Scientist: The target is a YcfA family protein from Actinomycetota: MGTKTSFPALKPAQLMAVLQREPLAYEIVRQRGSHRRLRSRNGHPDIGFSFHGGITLPPGLVRKVLVGDVGLSEDVARSLL

The starting antibody Fv, with each chain numbered sequentially, is: VH: QVQLVQSGAEVKKPGSSVKVSCKASGYTFTDYYMHWVRQAPGQGLEWMGWIYPDDGDTQYNEKFKGRVTITADKSTSTAYMELSSLRSEDTAVYYCARKYYGRLYWGQGTTVTVSS VL: DIQMTQSPSSLSASVGDRVTITCKASQNIYTALAWYQQKPGKAPKSLISSASSLQSGVPSRFSGSGSGTDFTLTISSLQPEDFATYFCQQYLVYPFTFGQGTKVEIK

Folding the sequences together gives this model.
């Protein structure tokens, strides 16, 4: 089984989809311009999400959102991608 | 085969600092978080923090706020944990550990004894 | 932080006994639960991840079950080498948190 050890690059819409589906279940609870505030129905911490458009988020930024902001362990974060 | 080899035992006085090393081999050091976990005598396990060696990013357990610093040297595949302002309750075995598929793979441990 | 509570804290058992250790999480951790075995003076050894997935080389008398908040480690027929302390660990979120441990002693 090939295991991808690095985080992928994602478009903002792709990362938002990961955040909004189970198990994270984030919802937008406030938006001001490009800045969105997200709240999880499943008790994960509130986070900000300020990425829009067609830019590709680099792997390090994807990792920092899932591990740094959401607080997931790397194993769980990788499993959602 | 994955190996994590830690530096030797240390005896320290209260108020001083200790720096423990953890040399990794058998995997791509920069691809995985390195964790530090300690265990006081007869006690359970306490997570201290992690480093992602690729970019040096860290996260620390809030209980150690301001006293723990975790670093990595990519050229030697070695992680370091420094704990400052030592107190007697910091007497413990300190482990580095690499997480893989939900499992921690542990170094042999480094005993740090803090006594006056 | 997610608190992990193990029970019992210790138990005495004989070779051949069935041993059950439980671990309760303070909130849903899905199946992000690992079990470790530790012998005196040694680093912990991985037994199980994902609540029920045995590490390669771990004897089949060890099994894990559960999801959500309630998890169980079972040793179906205790062997002399199984006298040790067992820890659960949640790995859903940081900080990683561990159960207090269950010491399995010879009766």
């Amino acid at each position: 089984m090939g295991t991808k050890t690095s985080f992928p690059a994602l478009k903002p819409a792709q990362l938002m989809a990961v955040l909004q589906r189970e198990p994270l279940a984030y919802e937008i609870v406030r938006q001001r311009g490009s800045h969105r505030r997200l709240r999880s129905r499943n008790g994960h911490p509130d986070i900000g999400f300020s990425f829009h458009g067609g830019i590709t988020l680099p792997p390090g930024l994807v990792r920092k959102v899932l591990v740094g902001d959401v607080g997931l362990s790397e194993d769980v974060a990788r499993s959602l991608l | 085969q994955v190996q994590l080899v830690q530096s030797g035992a240390e005896v320290k006085k209260p108020g001083s600092s200790v720096k423990v090393s953890c040399k990794a081999s058998g995997y791509t050091f920069t691809d995985y978080y390195m964790h530090w976990v300690r265990q006081a005598p007869g006690q359970g396990l306490e997570w201290m923090g992690w480093i992602y060696p690729d970019d040096g990013d860290t996260q620390y357990n809030e209980k150690f706020k301001g006293r723990v610093t975790i670093t990595a040297d990519k050229s030697t595949s070695t992680a370091y944990m420094e704990l400052s302002s030592l107190r007697s309750e910091d007497t413990a075995v300190y482990y580095c550990a690499r997480k893989y598929y939900g499992r921690l793979y542990w170094g042999q441990g480094t005993t740090v004894t803090v006594s006056s | 932080d997610i608190q992990m509570t193990q029970s019992p804290s210790s138990l005495s058992a004989s070779v051949g006994d069935r041993v059950t250790i439980t671990c309760k999480a303070s909130q849903n951790i899905y199946t992000a639960l690992a079990w470790y075995q530790q012998k005196p003076g040694k680093a912990p050894k991985s037994l199980i991840s994902s609540a029920s997935s045995l590490q390669s080389g771990v004897p089949s008398r060890f099994s894990g079950s559960g999801s959500g908040t309630d998890f169980t480690l079972t040793i179906s027929s205790l062997q002399p080498e199984d006298f040790a302390t067992y820890f659960c660990q949640q790995y859903l979120v940081y900080p990683f948190t561990f159960g207090q441990g269950t010491k399995v002693e010879i009766k």

Colleague: All the structures and binding outcomes here are computed, and none has been checked by experiment.

Scientist: Is light L92Y something I'd regret ordering, binding-wise?

Colleague: No, it improves predicted binding and becomes the template, the best design so far. Leu92 in CDR-L3 rests on the target's Val76 and pairs backbones with its Ser73. Tyrosine keeps both contacts, reaches the target's Leu72 and His44, and hydrogen-bonds to that histidine. The added reach seems to outweigh a hydrogen bond lost by light Tyr30.

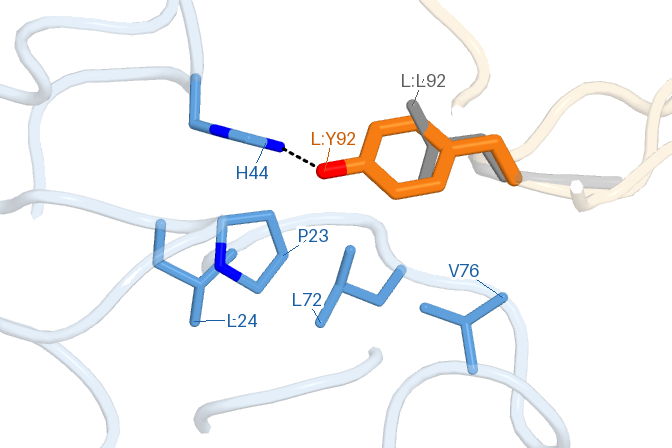
Light L92Y near the target's His44, Leu72 and Val76, with the old side chain gray, the new one orange and target residues blue. In every panel, a dashed line is a polar contact in that particular model; only those that persist from model to model count as bonds in the text.

Scientist: Does heavy Y33W with light V93A give better affinity than the template has?

Colleague: No, far poorer predicted affinity, with no reliable pose. In the template, heavy Tyr33 hydrogen-bonds to the target's Arg63 and lies against its Val67 and Glu74, while light Val93 touches its Gly71 and Leu72. Tryptophan may be too bulky, or alanine too small; this design can't separate them.

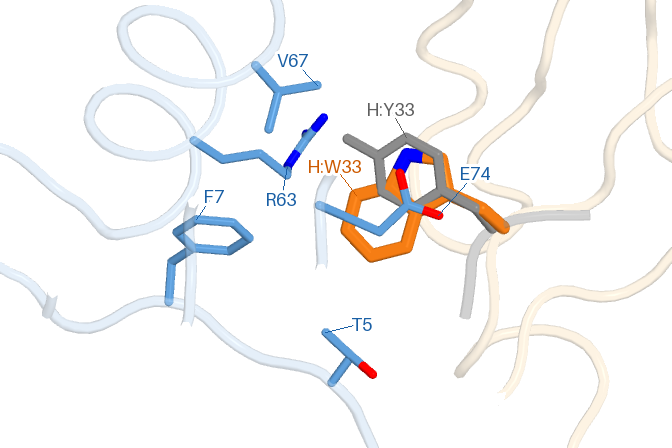
Heavy Y33W with the target's Arg63, Val67 and Glu74.

Scientist: Label heavy Y52E as gain, loss or neutral for binding.

Colleague: Neutral, as predicted, so the template stays. Tyr52 in CDR-H2 leans on the target's Arg63. Glutamate has the complementary charge but only grazes it, and heavy Tyr33 loses hold of that arginine too. A new hydrogen bond from light Tyr94 to the target's Glu74 backbone may compensate.

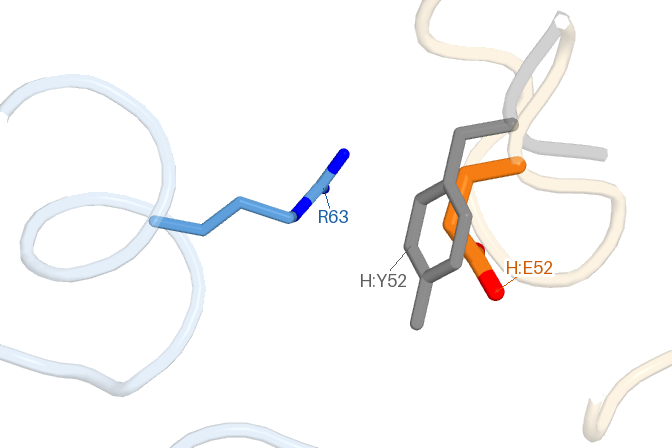
Heavy Y52E beside the target's Arg63.

Scientist: Would I regret ordering heavy Y32W?

Colleague: Not really; predicted binding is about unchanged, and Tyr32 stays. This CDR-H1 residue touches the target's Lys4 and hydrogen-bonds to its backbone. Tryptophan gives up that bond but covers the target's Thr3 as well, apparently an even trade.

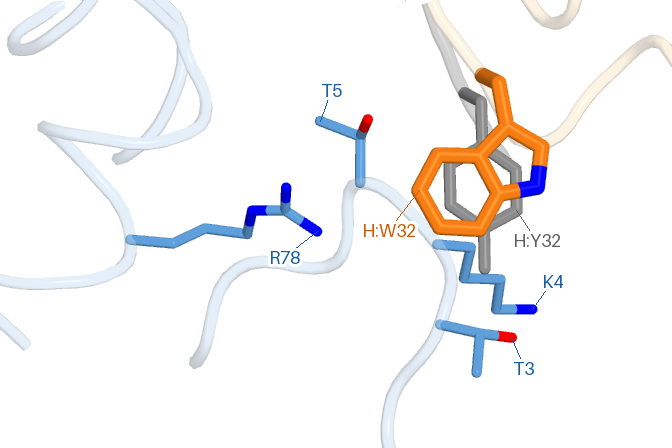
Heavy Y32W near the target's Thr3 and Lys4.

Scientist: Does heavy Y101F raise affinity over the template?

Colleague: No, predicted affinity is about equal, so it isn't kept. The CDR-H3 ring moves from the target's Thr3 to its Lys4, suggesting that the tyrosine hydroxyl adds little here.

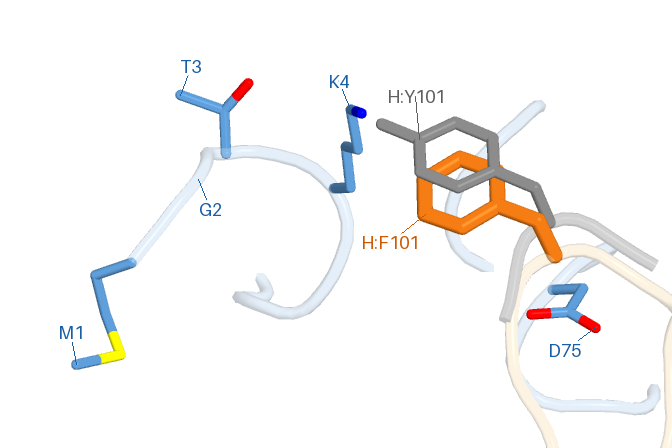
Heavy Y101F near the target's Thr3 and Lys4.

Scientist: Gain, loss or neutral for heavy K99L with light Y94G?

Colleague: A large predicted loss, without a trustworthy pose. Heavy Lys99 forms a salt bridge with the target's Asp75, which leucine cannot do. Light Tyr94 covers the target's Val67, Leu72 and Ser73 and pairs backbones with its Gly71. Glycine removes the ring and may loosen the loop. Either edit could be responsible.

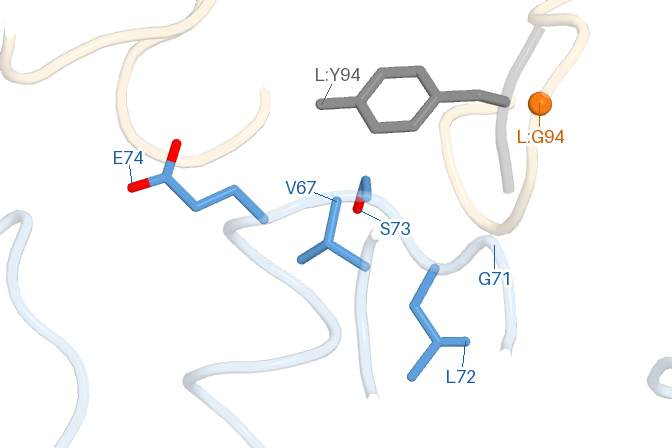
Light Y94G with the target's Val67, Gly71, Leu72 and Ser73.

Scientist: Would I be sorry to order light Y92L with light Y94A?

Colleague: Probably; predicted binding gets far worse, and no dependable pose emerges. Leucine gives up tyrosine's bond to the target's His44, and alanine strips the ring that lay on its Val67, Leu72 and Ser73. This design differs from the start only by Ala94, so I suspect that position needs a substantial side chain.

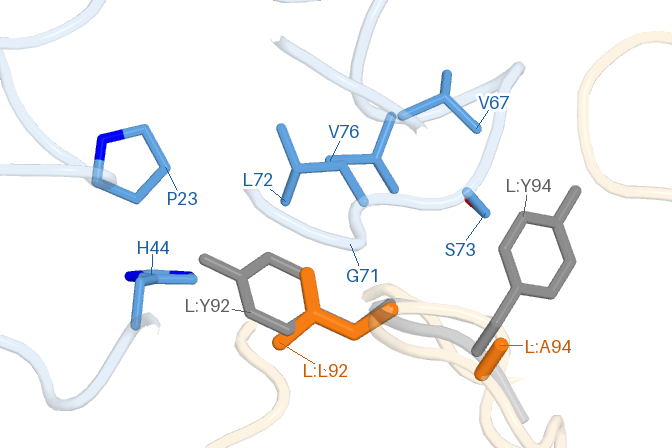
Light Y92L and Y94A laid onto the earlier design's pose, near the target's His44, Val67, Leu72 and Ser73.

Scientist: Does light Y30D bind more tightly than the template?

Colleague: No, predicted affinity is much poorer, and the binder can't be placed with confidence. Tyr30 in CDR-L1 sits on the target's Pro23. Aromatic rings pack well against proline, whereas aspartate offers little surface and may be repelled by the target's neighboring Glu22.

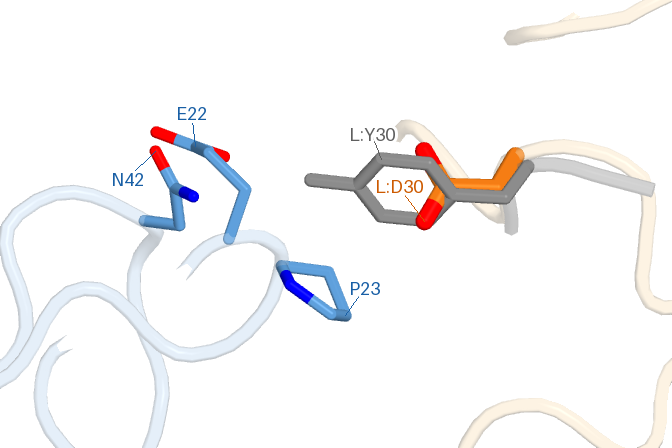
Light Y30D laid onto the earlier design's pose, beside the target's Glu22 and Pro23.

Scientist: How would you label heavy Y101Q with light Y94H?

Colleague: A large predicted gain, and both edits enter the template. Heavy Gln101 hydrogen-bonds to the target's Thr3, which tyrosine merely touched. Light His94 keeps the backbone pairing with the target's Gly71 and now packs there instead of on Val67, Leu72 and Ser73. Heavy Trp50 and light Tyr91 close onto the target's Ser73, and heavy Tyr100 reaches its Gly2. The smaller side chains may let the surfaces settle together, though this design alone can't divide the credit.

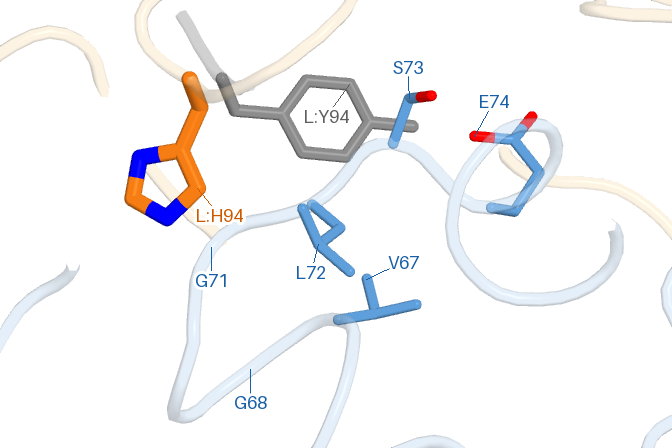
Light Y94H with the target's Val67, Gly71, Leu72 and Ser73.

Scientist: Is heavy Y52Q an order I'd regret?

Colleague: Probably; predicted binding gets worse. Glutamine leaves the target's Arg63 to hydrogen-bond with its Thr5, and heavy Tyr33 also loses the arginine. Glutamate disturbed similar contacts in the earlier template without a penalty, so the contacts don't fully explain this.

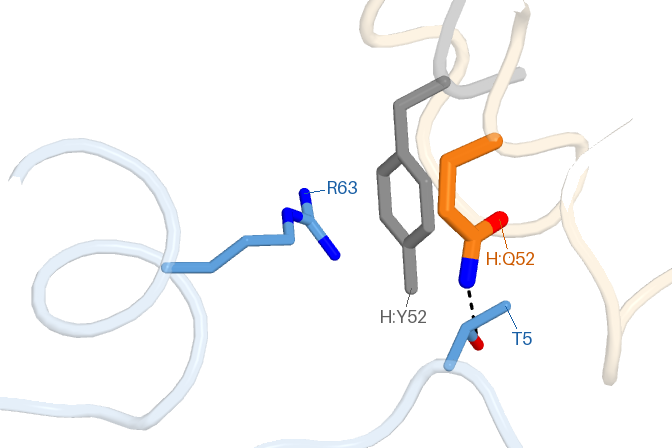
Heavy Y52Q with the target's Thr5 and Arg63.

Scientist: Does heavy Q101Y give better affinity than the template?

Colleague: No, poorer predicted affinity. Tyrosine swaps the hydrogen bond with the target's Thr3 for one to its Lys4 backbone, while heavy Tyr100 loses contact with the target's Gly2 and heavy Asp31 stops packing on its Lys4. This reversal isolates Gln101 as helpful alongside light His94, perhaps because a slim amide fits the target's N-terminus better than a ring.

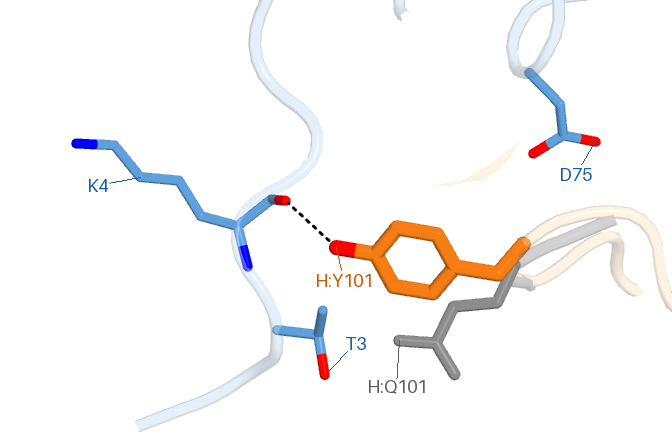
Heavy Q101Y near the target's Thr3 and Lys4.

Scientist: Label heavy Y100E together with heavy Q101Y.

Colleague: A predicted loss. Tyr100 covers the target's Gly2 and Thr3 and hydrogen-bonds to the Thr3 backbone, whereas glutamate just brushes Gly2. Tyr101 makes only glancing contacts in place of glutamine's bond. Since Q101Y is a loss by itself, the cost of Y100E is unclear.

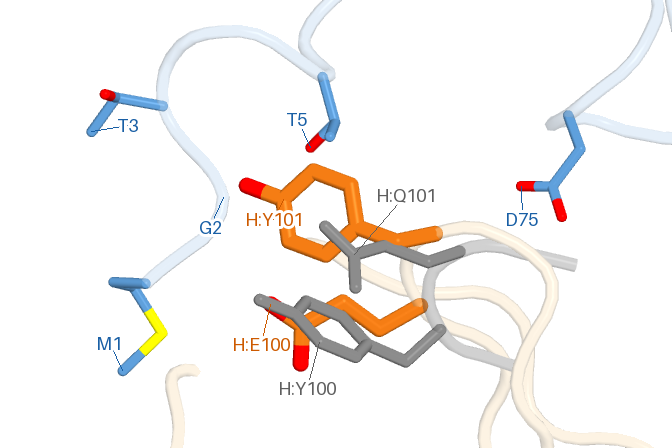
Heavy Y100E and Q101Y near the target's Gly2, Thr3, Thr5 and Asp75.

Scientist: Would I regret heavy D55Y?

Colleague: Probably; predicted binding gets far worse. Asp55 in CDR-H2 forms salt bridges with Arg63 and Lys64 on a target helix. Tyrosine only lies against the arginine, and heavy Tyr33 stops packing there. This positive patch appears to need the negative charge.

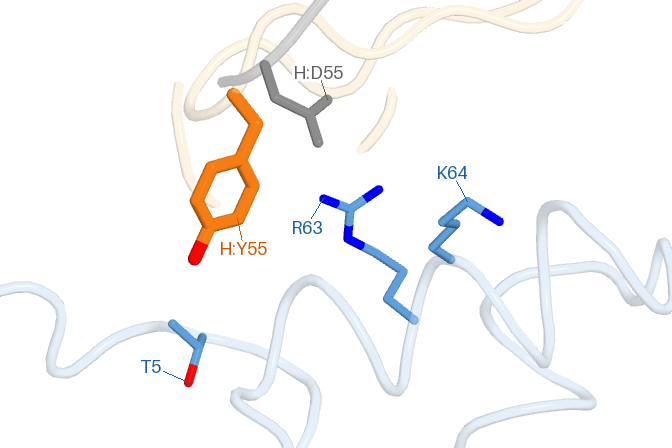
Heavy D55Y beside the target's Arg63 and Lys64.

Scientist: Does heavy Y33D improve on the template's affinity?

Colleague: No, predicted affinity is far poorer. Aspartate gains a salt bridge with the target's Arg63, but sits close to its like-charged Glu74 and loses the ring's packing on Val67. Heavy Asp55 also loses its own bridge to Arg63. A neutral tyrosine probably suits a site flanked by opposite charges.

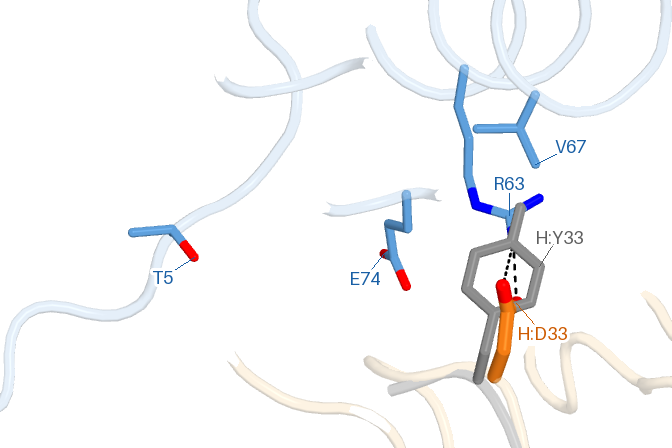
Heavy Y33D among the target's Arg63, Val67 and Glu74.

Scientist: Is heavy D57Q a gain, a loss or neutral?

Colleague: A predicted loss. The CDR-H2 salt bridge to the target's Arg63 becomes an ordinary hydrogen bond, and heavy Tyr33 loses its contacts with that arginine. The charge may help hold Arg63 where the surrounding binder residues can meet it.

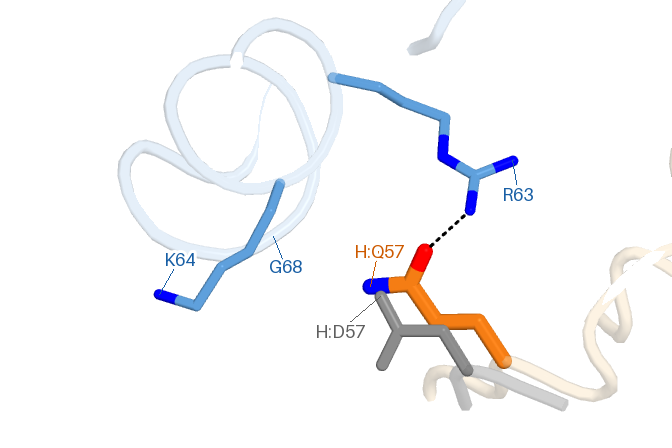
Heavy D57Q near the target's Arg63 and Lys64.

Scientist: And light Y92D, would I regret that order?

Colleague: Probably; predicted binding is far worse, with no credible pose. Tyr92 spans the target's His44, Leu72 and Val76. Aspartate is likely too short to do that, and would put a charge against nonpolar side chains that leucine at least partly covers.

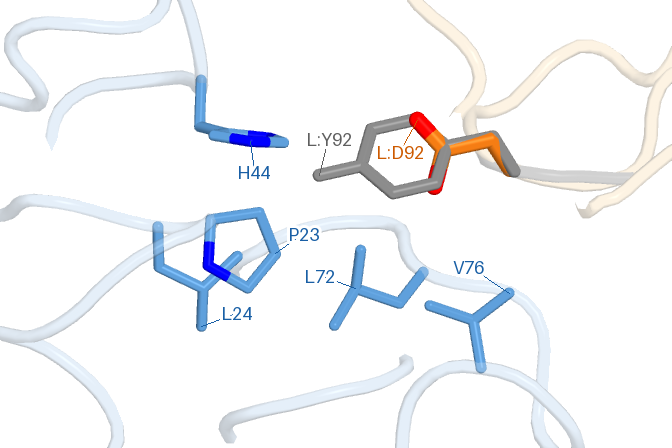
Light Y92D laid onto the earlier design's pose, near the target's His44, Leu72 and Val76.

Scientist: Does light Y30F with light V93A give better affinity?

Colleague: No, poorer predicted affinity. Phenylalanine still rests on the target's Pro23, but alanine scarcely reaches the target's Gly71 and Leu72, which valine packed against. That points toward V93A, though neither edit appears alone.

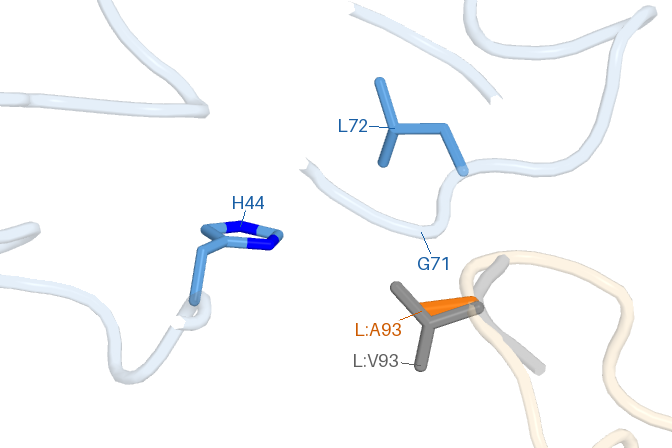
Light V93A near the target's Gly71 and Leu72.

Scientist: What label does heavy Y32F with heavy Y33D get?

Colleague: A large predicted loss. Phe32 drops the hydrogen bond to the target's Thr3 backbone and shifts from its Thr3 and Lys4 to Thr5. Asp33 again pairs with the target's Arg63 while crowding its Glu74, and heavy Asp55 loses its bridge to Arg63. Y33D alone fares similarly, so Y32F need not be at fault.

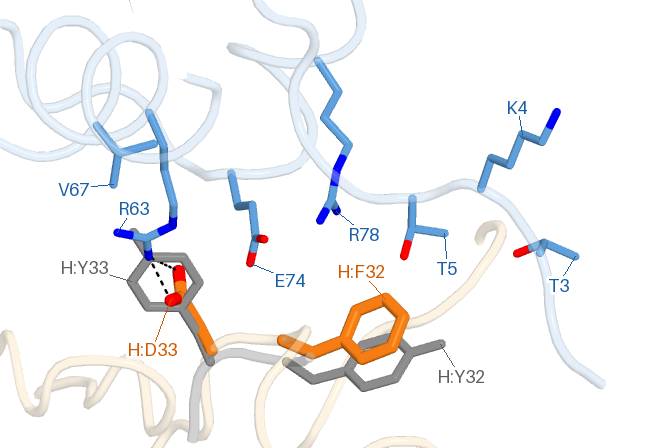
Heavy Y32F and Y33D near the target's Thr3, Lys4, Thr5, Arg63 and Glu74.

Scientist: Which design comes out best overall?

Colleague: The one carrying light L92Y, light Y94H and heavy Y101Q. It is predicted to bind far better than the start, with moderate confidence in the modelled interface.

Its sequence is: VH: QVQLVQSGAEVKKPGSSVKVSCKASGYTFTDYYMHWVRQAPGQGLEWMGWIYPDDGDTQYNEKFKGRVTITADKSTSTAYMELSSLRSEDTAVYYCARKYQGRLYWGQGTTVTVSS VL: DIQMTQSPSSLSASVGDRVTITCKASQNIYTALAWYQQKPGKAPKSLISSASSLQSGVPSRFSGSGSGTDFTLTISSLQPEDFATYFCQQYYVHPFTFGQGTKVEIK

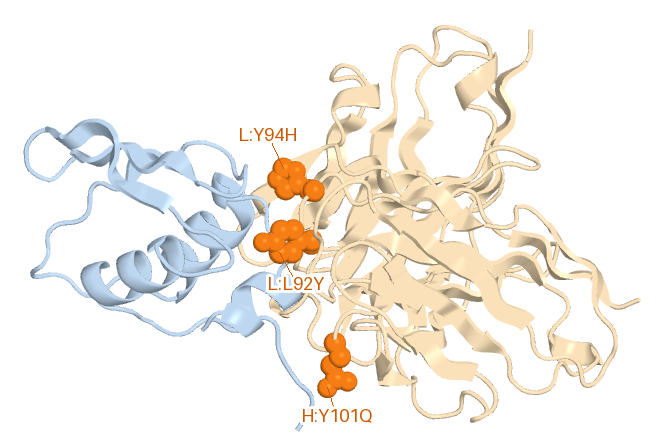
The whole final complex, with the target pale blue, the binder pale orange and side chains that differ from the start as orange spheres.

Scientist: So what does this target want from a binder?

Colleague: The predictions favor acidic side chains at heavy 55 and 57, facing the target's Arg63 and Lys64, with tyrosine at heavy 33 between its Arg63 and Glu74. At the target's N-terminus they favor glutamine at heavy 101, beside the retained Tyr100. Heavy Lys99 pairs with the target's Asp75, though its value isn't isolated. Heavy 32 tolerates tryptophan and heavy 52 glutamate in the earlier template, without benefit.

On the light chain, they favor tyrosine at 92 to reach the target's His44, Leu72 and Val76, and an aromatic ring at 30 over its Pro23. Less certainly, they favor valine at 93 and histidine at 94, whose backbone pairs with the target's Gly71.

They argue against removing the CDR-H2 negative charges, putting glutamine at heavy 52, or placing aspartate at heavy 33, light 30 or light 92. On the evidence of paired edits, they also discourage tryptophan at heavy 33 and very small side chains at light 93 or 94.